The target is a DUF1318 domain-containing protein.

Target sequence: MKKRVLWLMAIGGLFSSMAMALTLDEAKTQGRLGETLSGYVAPVKQDAQTLELVSRINNGRSEQYQQVAQANHITIDQVARMAGQKLVARAQPGEYVRGINGQWLKK

Starting nanobody binder, numbered sequentially along the chain: QVQLQESGGGLVQPGGSLRLSCAASGFSLSSHSMYWVRQAPGEGREWVSVIMRVGGEKYYADSVKGRFTIARDNVKNTLYLLMDSLKSDDTAVYYCAALVVRPGTMERYWHWGQGTQVTVSS

A model of the two together, with the target as the first chain:
């Protein structure tokens, strides 16, 4: 028997309501996600709120890295890795970073 | 016009397997993070799995880890959920969803499919 879910798509994400206002800095401070040497964030906590934020941040970064890559005739991966080195180096004490070995390190 | 259509649901015994499909039209699956979300009778929606747009990383809810596999076929523009070792607790309507984030704006919203019923019962 199929249950019909009659409802709305206009309200936004189903997983959380106003908690979707979590900022990148707040998420880093809370240990939910961390910077990686790839230039993209990765989730430390694999809950729906964190995963949605990771997707949003990385989509924006990917677009920015693409523009830089095209302007400099280098690959998007090269730009991303250059950014990742800086972002990992700038991480604050207590924040998580992930390096070459794929393991999380709490700074 | 963006559309997501799930299929492959059905009745299965505990321990059985199913493969769900989600055919996308009006956009490329590779342009978005793609989710499987389920809703059991009388419950709220529960995320099941995601494949990220950037990097293609795959994540699973703890309740399905090791039993479910998300996959994407960009040629067929189809998302899959391979479900093994099914339990009665997996009984739900399964939806695929795309998270849309518009560049340079605060806008984000979800495109949802209509769902496909999975029933695990002896």
């Amino acid at each position: 028997m199929k249950k019909r879910v009659l409802w709305l798509m206009a309200i936004g994400g189903l997983f959380s309501s106003m908690a979707m206002a979590l900022t990148l800095d707040e998420a880093k401070t809370q240990g939910r996600l961390g910077e990686t040497l790839s230039g993209y964030v990765a989730p430390v906590k694999q809950d729906a709120q964190t995963l949605e934020l990771v997707s949003r941040i990385n989509n924006g970064r990917s677009e920015q890295y693409q523009q830089v890559a095209q302007a400099n005739h280098i690959t998007i991966d090269q730009v991303a890795r250059m950014a990742g080195q800086k972002l990992v180096a700038r991480a604050q004490p207590g924040e998580y970073v992930r390096g070459i070995n794929g393991q999380w390190l709490k700074k | 016009q963006v559309q997501l259509q799930e299929s492959g649901g059905g009745l299965v015994q505990p321990g059985g397997s199913l493969r769900l499909s989600c055919a996308a039209s009006g956009f490329s699956l590779s342009s978005h993070s793609m989710y499987w979300v389920r809703q059991a009778p009388g419950e709220g929606r529960e995320w099941v799995s995601v494949i990220m747009r950037v990097g293609g990383e795959k994540y699973y809810a703890d309740s399905v880890k090791g039993r479910f596999t998300i996959a994407r076929d960009n040629v067929k523009n189809t998302l899959y959920l391979l479900m093994d070792s099914l339990k009665s607790d997996d009984t739900a309507v399964y939806y695929c969803a795309a998270l849309v984030v518009r560049p340079g704006t605060m806008e984000r919203y979800w495109h949802w499919g209509q769902g496909t019923q999975v029933t695990v019962s002896s």

Every structure and binding outcome described here is a computational prediction, not a measurement.

The first mutant, p.Ser33Thr, alters a CDR1 serine that hydrogen-bonds to target Ser55. In this variant, the binder's predicted hold on the target is essentially unchanged, and the starting design remains the parent sequence. Thr33 keeps the bond and adds packing against the same serine, so there appears to be room for its methyl group but little reward.

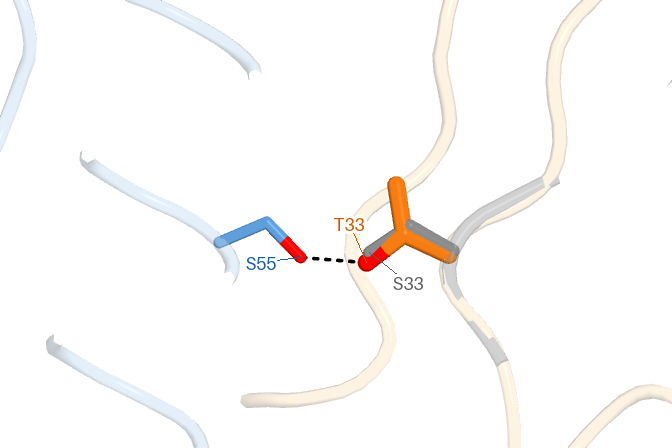
The p.Ser33Thr swap beside target Ser55, with the old binder laid onto the new pose (old side chain gray, new one orange, target residues blue). Each close-up shows one of several predicted models, with close polar atoms joined by dashes; a bond that most other predictions lack is treated as absent in the text.

In CDR2, p.Val50Tyr replaces a valine that rests against target Leu51. Here the swap sharply lowers predicted binding and is discarded. No reliable bound arrangement emerges, possibly because a tyrosine ring is too large for the space the valine fills.

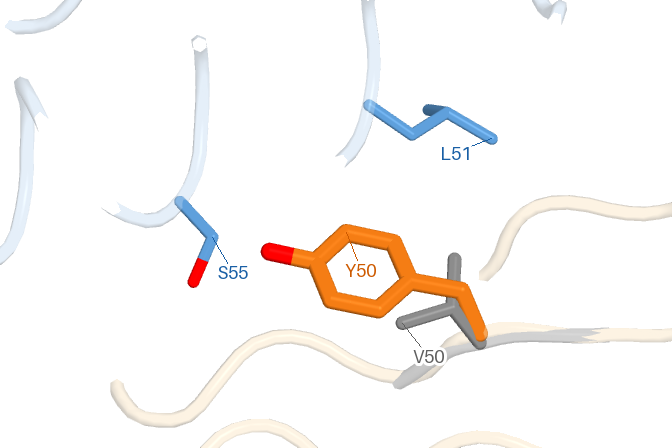
The p.Val50Tyr variant laid onto the earlier pose, with target Leu51 and Ser55.

The next mutant combines p.Met52Glu, p.Arg108Tyr and p.Trp110Tyr. Met52 in CDR2 contacts target Leu51, Val54 and Ser55. In CDR3, Arg108 forms a salt bridge with target Glu52 and lies against the like-charged Arg56, while Trp110 grazes target Leu14, Phe15 and Glu52. Engineered into the parent sequence, these swaps loosen modelled binding and are dropped. The new glutamate hydrogen-bonds to target Ser55, Tyr108 meets target Arg56, and Tyr110 touches target Leu14 and bonds to target Glu52. However, binder positions 50 and 52 both lose target Leu51, and this loss of hydrophobic packing may outweigh the polar gains.

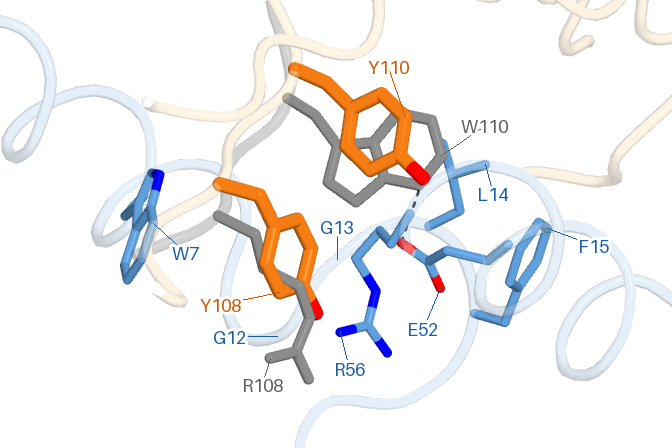
The p.Arg108Tyr and p.Trp110Tyr swaps, with target residues including Leu14, Phe15, Glu52 and Arg56.

With p.Ser33Val, the hydroxyl that bonds to target Ser55 is removed. By the model's reckoning, this variant is a far weaker binder than the parent sequence, which is retained. It finds no dependable position on the target. Valine resembles the tolerated threonine in shape, so the likely difficulty is a branched, wholly nonpolar group pressed against the target's hydroxyl.

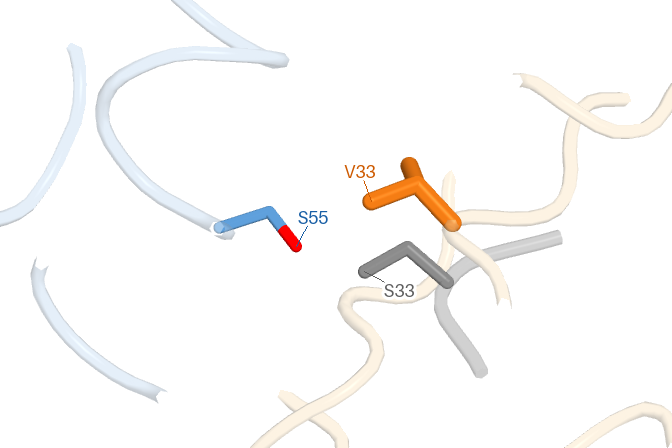
The p.Ser33Val swap beside target Ser55.

Another mutant joins p.Val50Tyr, p.Met52Leu and p.Leu99Asn. Val50 and Met52 share target Leu51, the methionine also reaches target Val54 and Ser55, and Leu99 in CDR3 leans on target Glu52. For this combination, predicted binding is much lower, and it is set aside. The binder cannot be placed with confidence. The tyrosine, damaging alone, could account for this, leaving the other swaps' effects unknown.

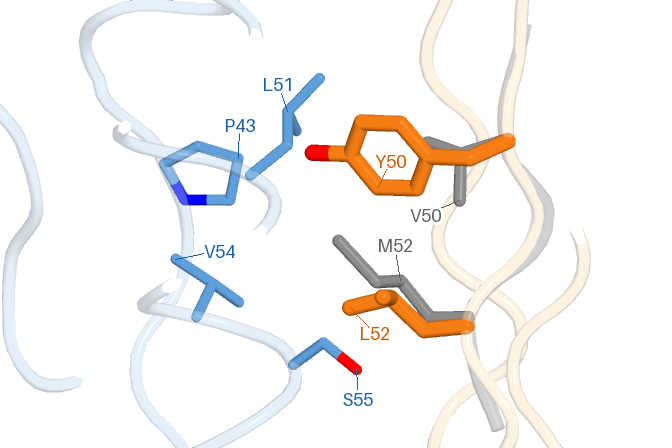
The p.Met52Leu and p.Val50Tyr swaps laid onto the earlier pose, with target Pro43, Leu51, Val54 and Ser55.

In CDR3, p.Val101Ile lengthens a side chain that lies against target Arg56. In this variant, the binder's computed hold on the target is stronger, and it becomes the parent sequence. Ile101 spans target Ser55 and Arg56, while the binder shifts so that Met52 leaves the former and Arg108 eases off the latter. The extra carbon probably fills the space against this helix more snugly.

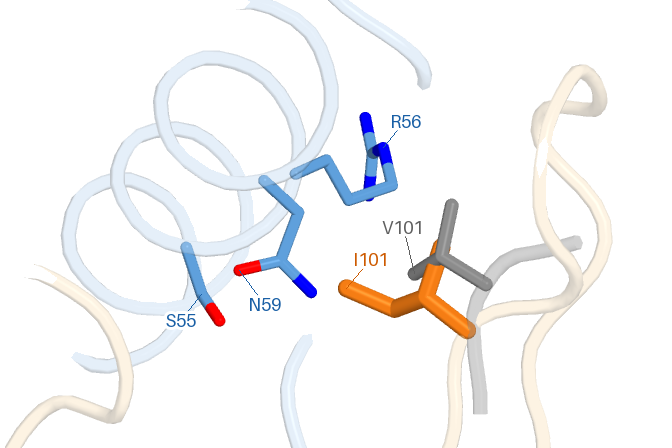
The p.Val101Ile swap with target Ser55, Arg56 and Asn59.

The p.Val54Asp swap puts a charge in CDR2, where the binder's valine touches target Tyr40, Asn58, Asn59 and Ser62. Here the change greatly lowers expected binding and is not kept. No well-defined complex results. A plausible reason is that the carboxylate would have to shed water against uncharged residues that offer no salt bridge in return.

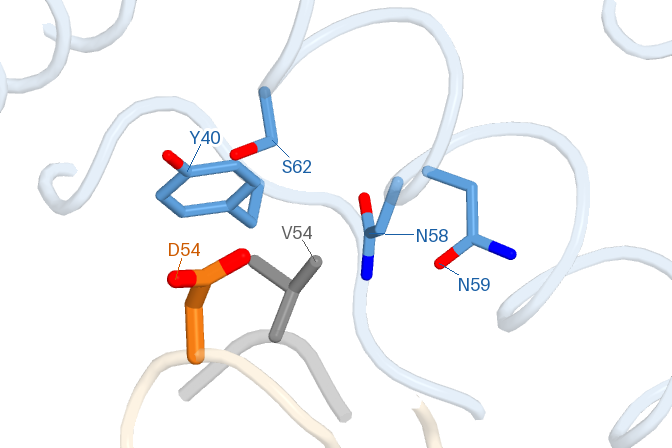
The p.Val54Asp swap with target Tyr40, Asn58, Asn59 and Ser62.

The swaps p.Arg53Asn, p.Ile101Ser and p.Trp110Tyr come together. Arg53 in CDR2 hydrogen-bonds to target Asn59, Ile101 covers target Ser55 and Arg56, and Trp110 has no consistent partner. Engineered into the parent sequence, they markedly loosen predicted binding and are rejected. Asn53 preserves the hydrogen bond and Tyr110 reaches target Leu14, but Ser101 only brushes target Asn59. Losing the isoleucine's packing is the likeliest cause, though it is not tested separately.

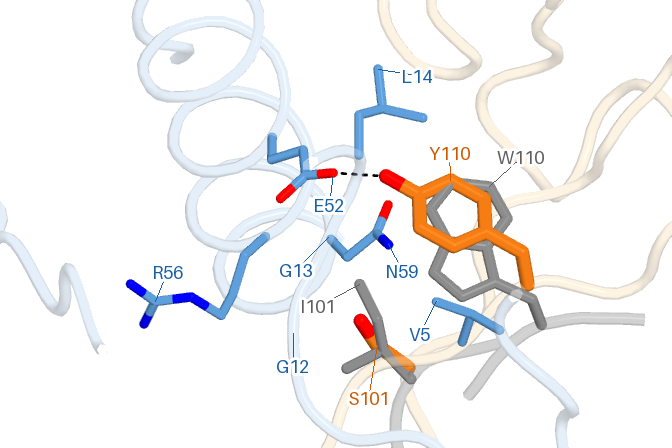
The p.Trp110Tyr and p.Ile101Ser swaps, with target residues including Leu14, Glu52, Arg56 and Asn59.

The p.Tyr59Ile mutant replaces a CDR2 ring that sits against target Pro43, Gln46 and Leu51. By the model's reckoning, it is a much weaker binder than the parent sequence, and it goes no further. Its placement is unresolved, which suggests that a shorter, branched side chain cannot bridge this patch as the flat ring does.

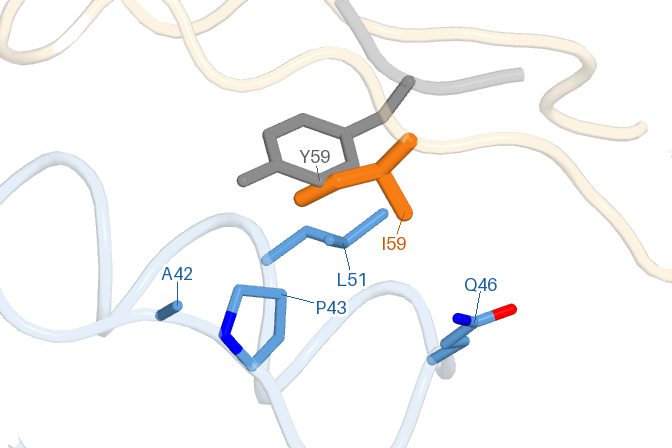
The p.Tyr59Ile swap with target Ala42, Pro43, Gln46 and Leu51.

Nearby, p.Gly55Leu adds a side chain at a CDR2 position with no lasting target contact. For this mutant, predicted binding is higher, and the leucine joins Ile101 in the parent sequence. Leu55 settles against target Tyr40, probably extending the interface by burying nonpolar surface on that ring.

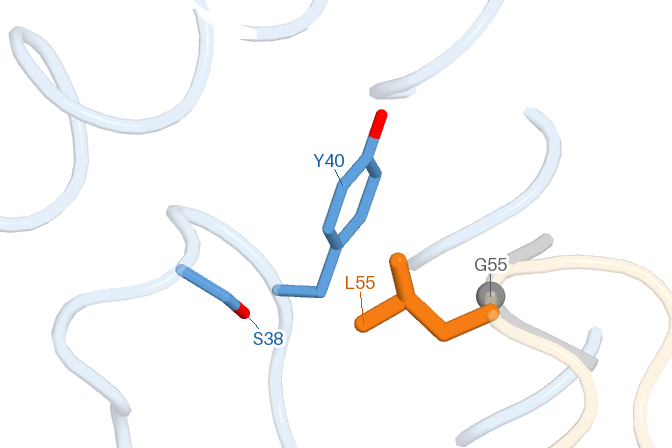
The p.Gly55Leu swap with target Ser38 and Tyr40.

Next, p.Trp110Lys exchanges a tryptophan that now rests on target Phe15. In this variant, the binder's modelled hold on the target is weaker, so the tryptophan stays. Lys110 finds no stable partner, Arg108 loses its salt bridge to target Glu52, and Val50 parts from target Leu51. Removing the aromatic contact seems to unsettle other parts of the interface too.

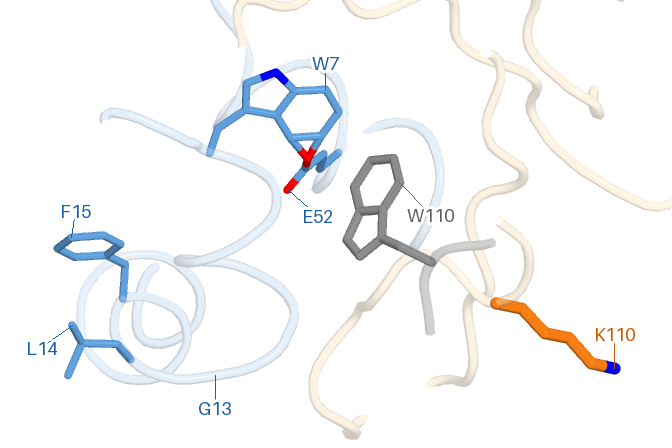
The p.Trp110Lys swap with target Trp7, Gly13, Leu14, Phe15 and Glu52.

The combination of p.Ser33Phe, p.Leu55Gln and p.Tyr59Gly alters residues that meet, respectively, the target's Ser55, its Tyr40, and its patch of Pro43, Gln46 and Leu51. Here the swaps steeply lower computed binding, and none is retained. No trustworthy pose is found. Crowding at binder position 33, added polarity at 55 and the missing ring at 59 could each contribute.

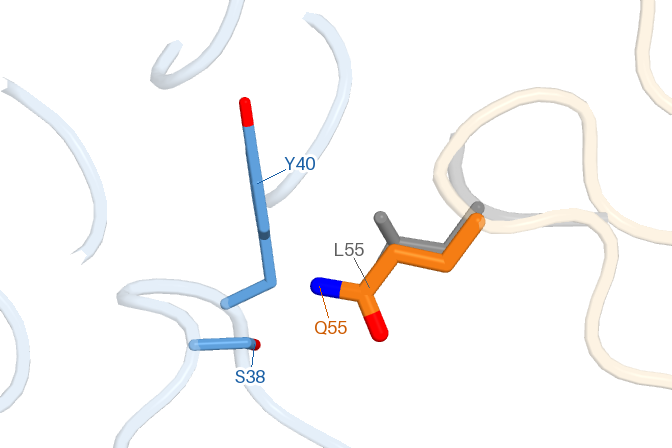
The p.Leu55Gln swap laid onto the earlier pose, with target Ser38 and Tyr40.

A further mutant carries p.Arg53Asn, p.Leu55Phe and p.Ile101Val. The original residues bond to target Asn59, contact target Tyr40, and cover target Ser55 and Arg56, respectively. Engineered into the parent sequence, the set greatly loosens predicted binding and is abandoned. Yet Asn53 keeps its bond, Phe55 touches target Ser38 and Tyr40, Val101 meets target Arg56 and Asn59, and binder Met106 gains a backbone hydrogen bond to target Arg56. These contacts do not explain the loss, although the valine does undo an earlier gain.

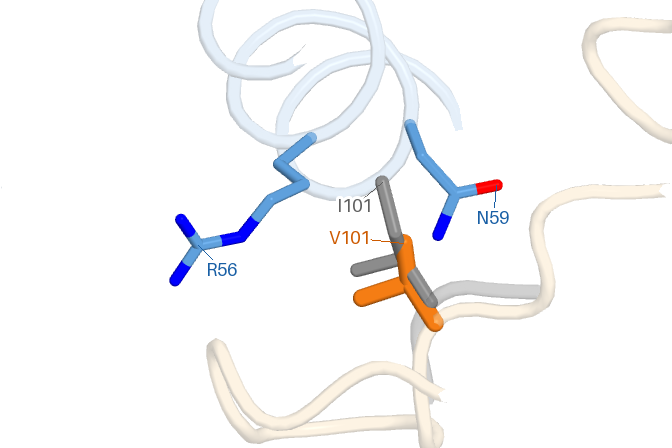
The p.Ile101Val swap with target Arg56 and Asn59, the old binder laid onto the new pose.

In CDR3, p.Pro103Tyr replaces a proline that only skims target Glu63. By the model's reckoning, this variant is a weaker binder than the parent sequence, and the proline is kept. Tyr103 does press against that glutamate, so the cost may lie in the loop, whose shape proline could help to fix.

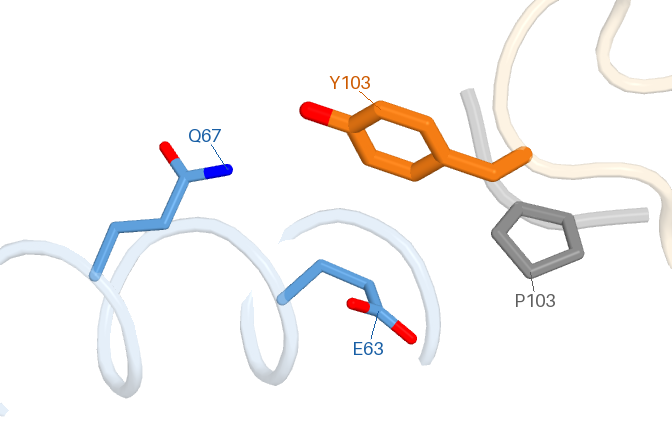
The p.Pro103Tyr swap with target Glu63 and Gln67.

The p.Ser33Ala mutant trims away the hydroxyl that bonds to target Ser55. For this swap, predicted binding is about steady, and the parent sequence stands. Ala33 makes only glancing contact with the serine, while binder Met106 comes to rest on target Arg56. The hydrogen bond thus appears dispensable when the side chain is small.

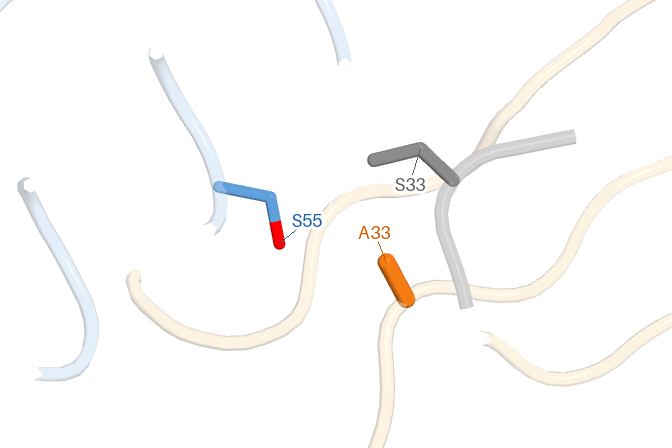
The p.Ser33Ala swap beside target Ser55.

On its own, p.Arg108Tyr removes both a salt bridge to target Glu52 and a positive charge near target Arg56. In this variant, the binder's expected hold on the target is roughly unchanged, and the swap is not adopted. Tyr108 hydrogen-bonds to the glutamate and lies against both residues. These contacts, with relief of the charge repulsion, may offset the lost ion pair.

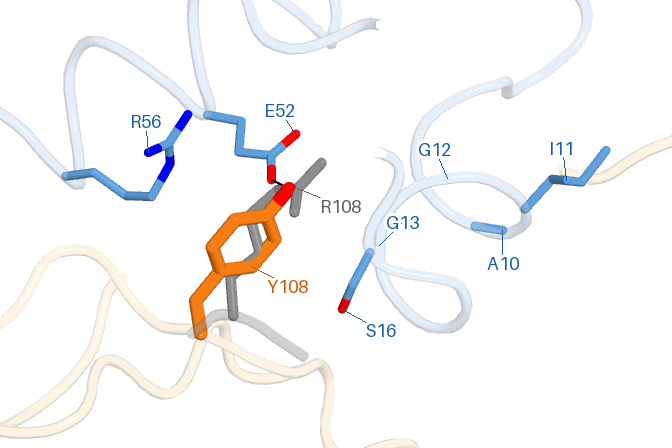
The p.Arg108Tyr swap, with target residues including Glu52 and Arg56.

The swaps p.Ser33Thr, p.Val54Tyr and p.Trp110Tyr are then combined. Beforehand, Ser33 bonds to target Ser55, binder Val54 touches target Tyr40 and Asn58, and Trp110 lies on target Phe15. Here the changes raise predicted binding, and all three enter the parent sequence. Thr33 keeps its bond. Tyr54 retains the valine's contacts, extends to target Ser62 and hydrogen-bonds to target Asn59, while Tyr110 meets target Leu14 and bonds to target Glu52. Both tyrosines pair packing with a polar contact, which may explain the gain, but no single swap can be credited.

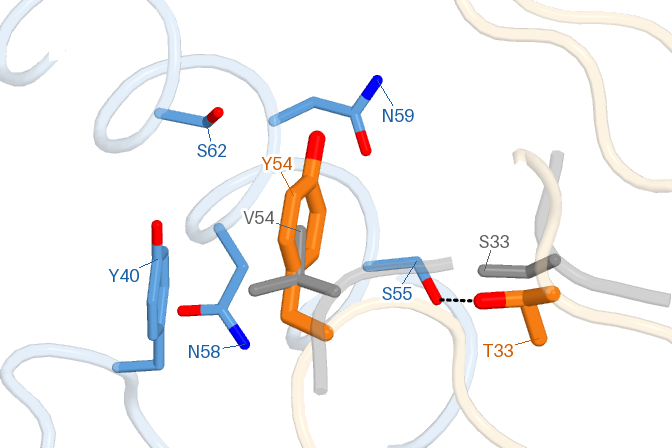
The p.Val54Tyr and p.Ser33Thr swaps with target Tyr40, Ser55, Asn58, Asn59 and Ser62.

Another mutant brings together p.Thr33Asn, p.Tyr59Ile and p.Gly104Leu. Thr33 bonds to target Ser55, Tyr59 covers target Pro43, Gln46 and Leu51, and Gly104 in CDR3 makes a backbone hydrogen bond to target Glu63. For this set, computed binding is far lower, and the parent sequence is retained. No convincing complex is predicted. The isoleucine, already costly alone, may be enough to explain this.

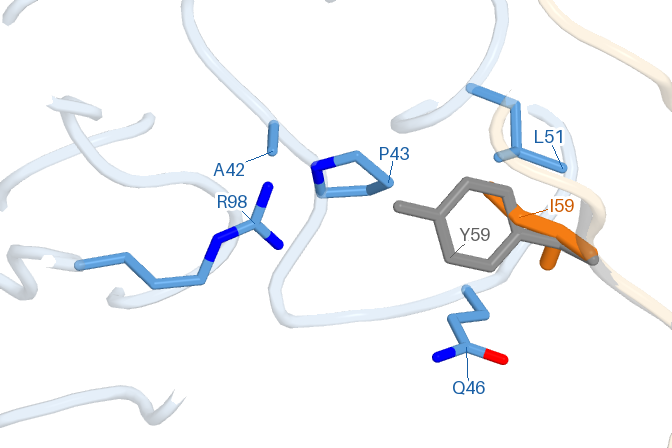
The p.Tyr59Ile swap laid onto the earlier pose, with target Ala42, Pro43, Gln46, Leu51 and Arg98.

The best design overall carries p.Ser33Thr, p.Val54Tyr, p.Gly55Leu, p.Val101Ile and p.Trp110Tyr. It is predicted to bind far better than the starting nanobody, through a confidently modelled interface.

Final sequence: QVQLQESGGGLVQPGGSLRLSCAASGFSLSSHTMYWVRQAPGEGREWVSVIMRYLGEKYYADSVKGRFTIARDNVKNTLYLLMDSLKSDDTAVYYCAALVIRPGTMERYYHWGQGTQVTVSS

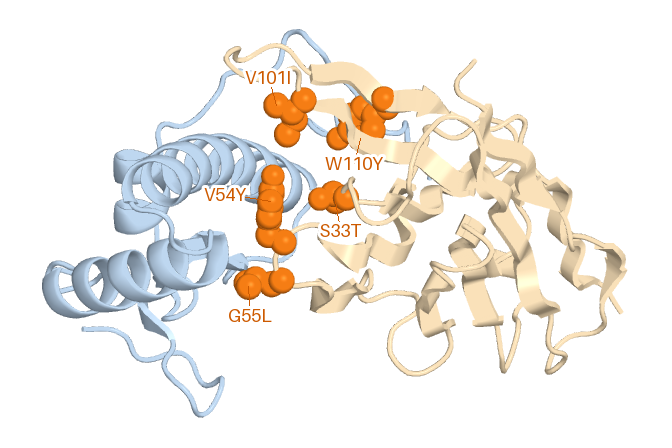
The whole final complex, with the target pale blue, the binder pale orange and the side chains that differ from the start as orange spheres.

The predictions favor a binder that covers the target's helical face from Leu51 to Glu63 and reaches across to Tyr40. Binder Trp47, Val50, Met52 and Tyr59 form a hydrophobic cluster around target Leu51, apparently best served by a compact residue at 50 and a ring at 59. The clearest gains come from added nonpolar packing, with Leu55 on target Tyr40 and Ile101 along target Ser55, Arg56 and Asn59. Tyrosines at binder positions 54 and 110, bonding to target Asn59 and Glu52, are favored as part of a combination. Binder position 33 accepts serine, threonine or alanine, and position 108 can engage target Glu52 through either arginine or tyrosine.

In the binder, the predictions disfavor tyrosine at 50, valine at 33, aspartate at 54, isoleucine at 59, lysine at 110 and tyrosine in place of Pro103. Extra contacts alone do not ensure better predicted binding, and they seem most useful when the hydrophobic cluster and the shape of CDR3 are preserved.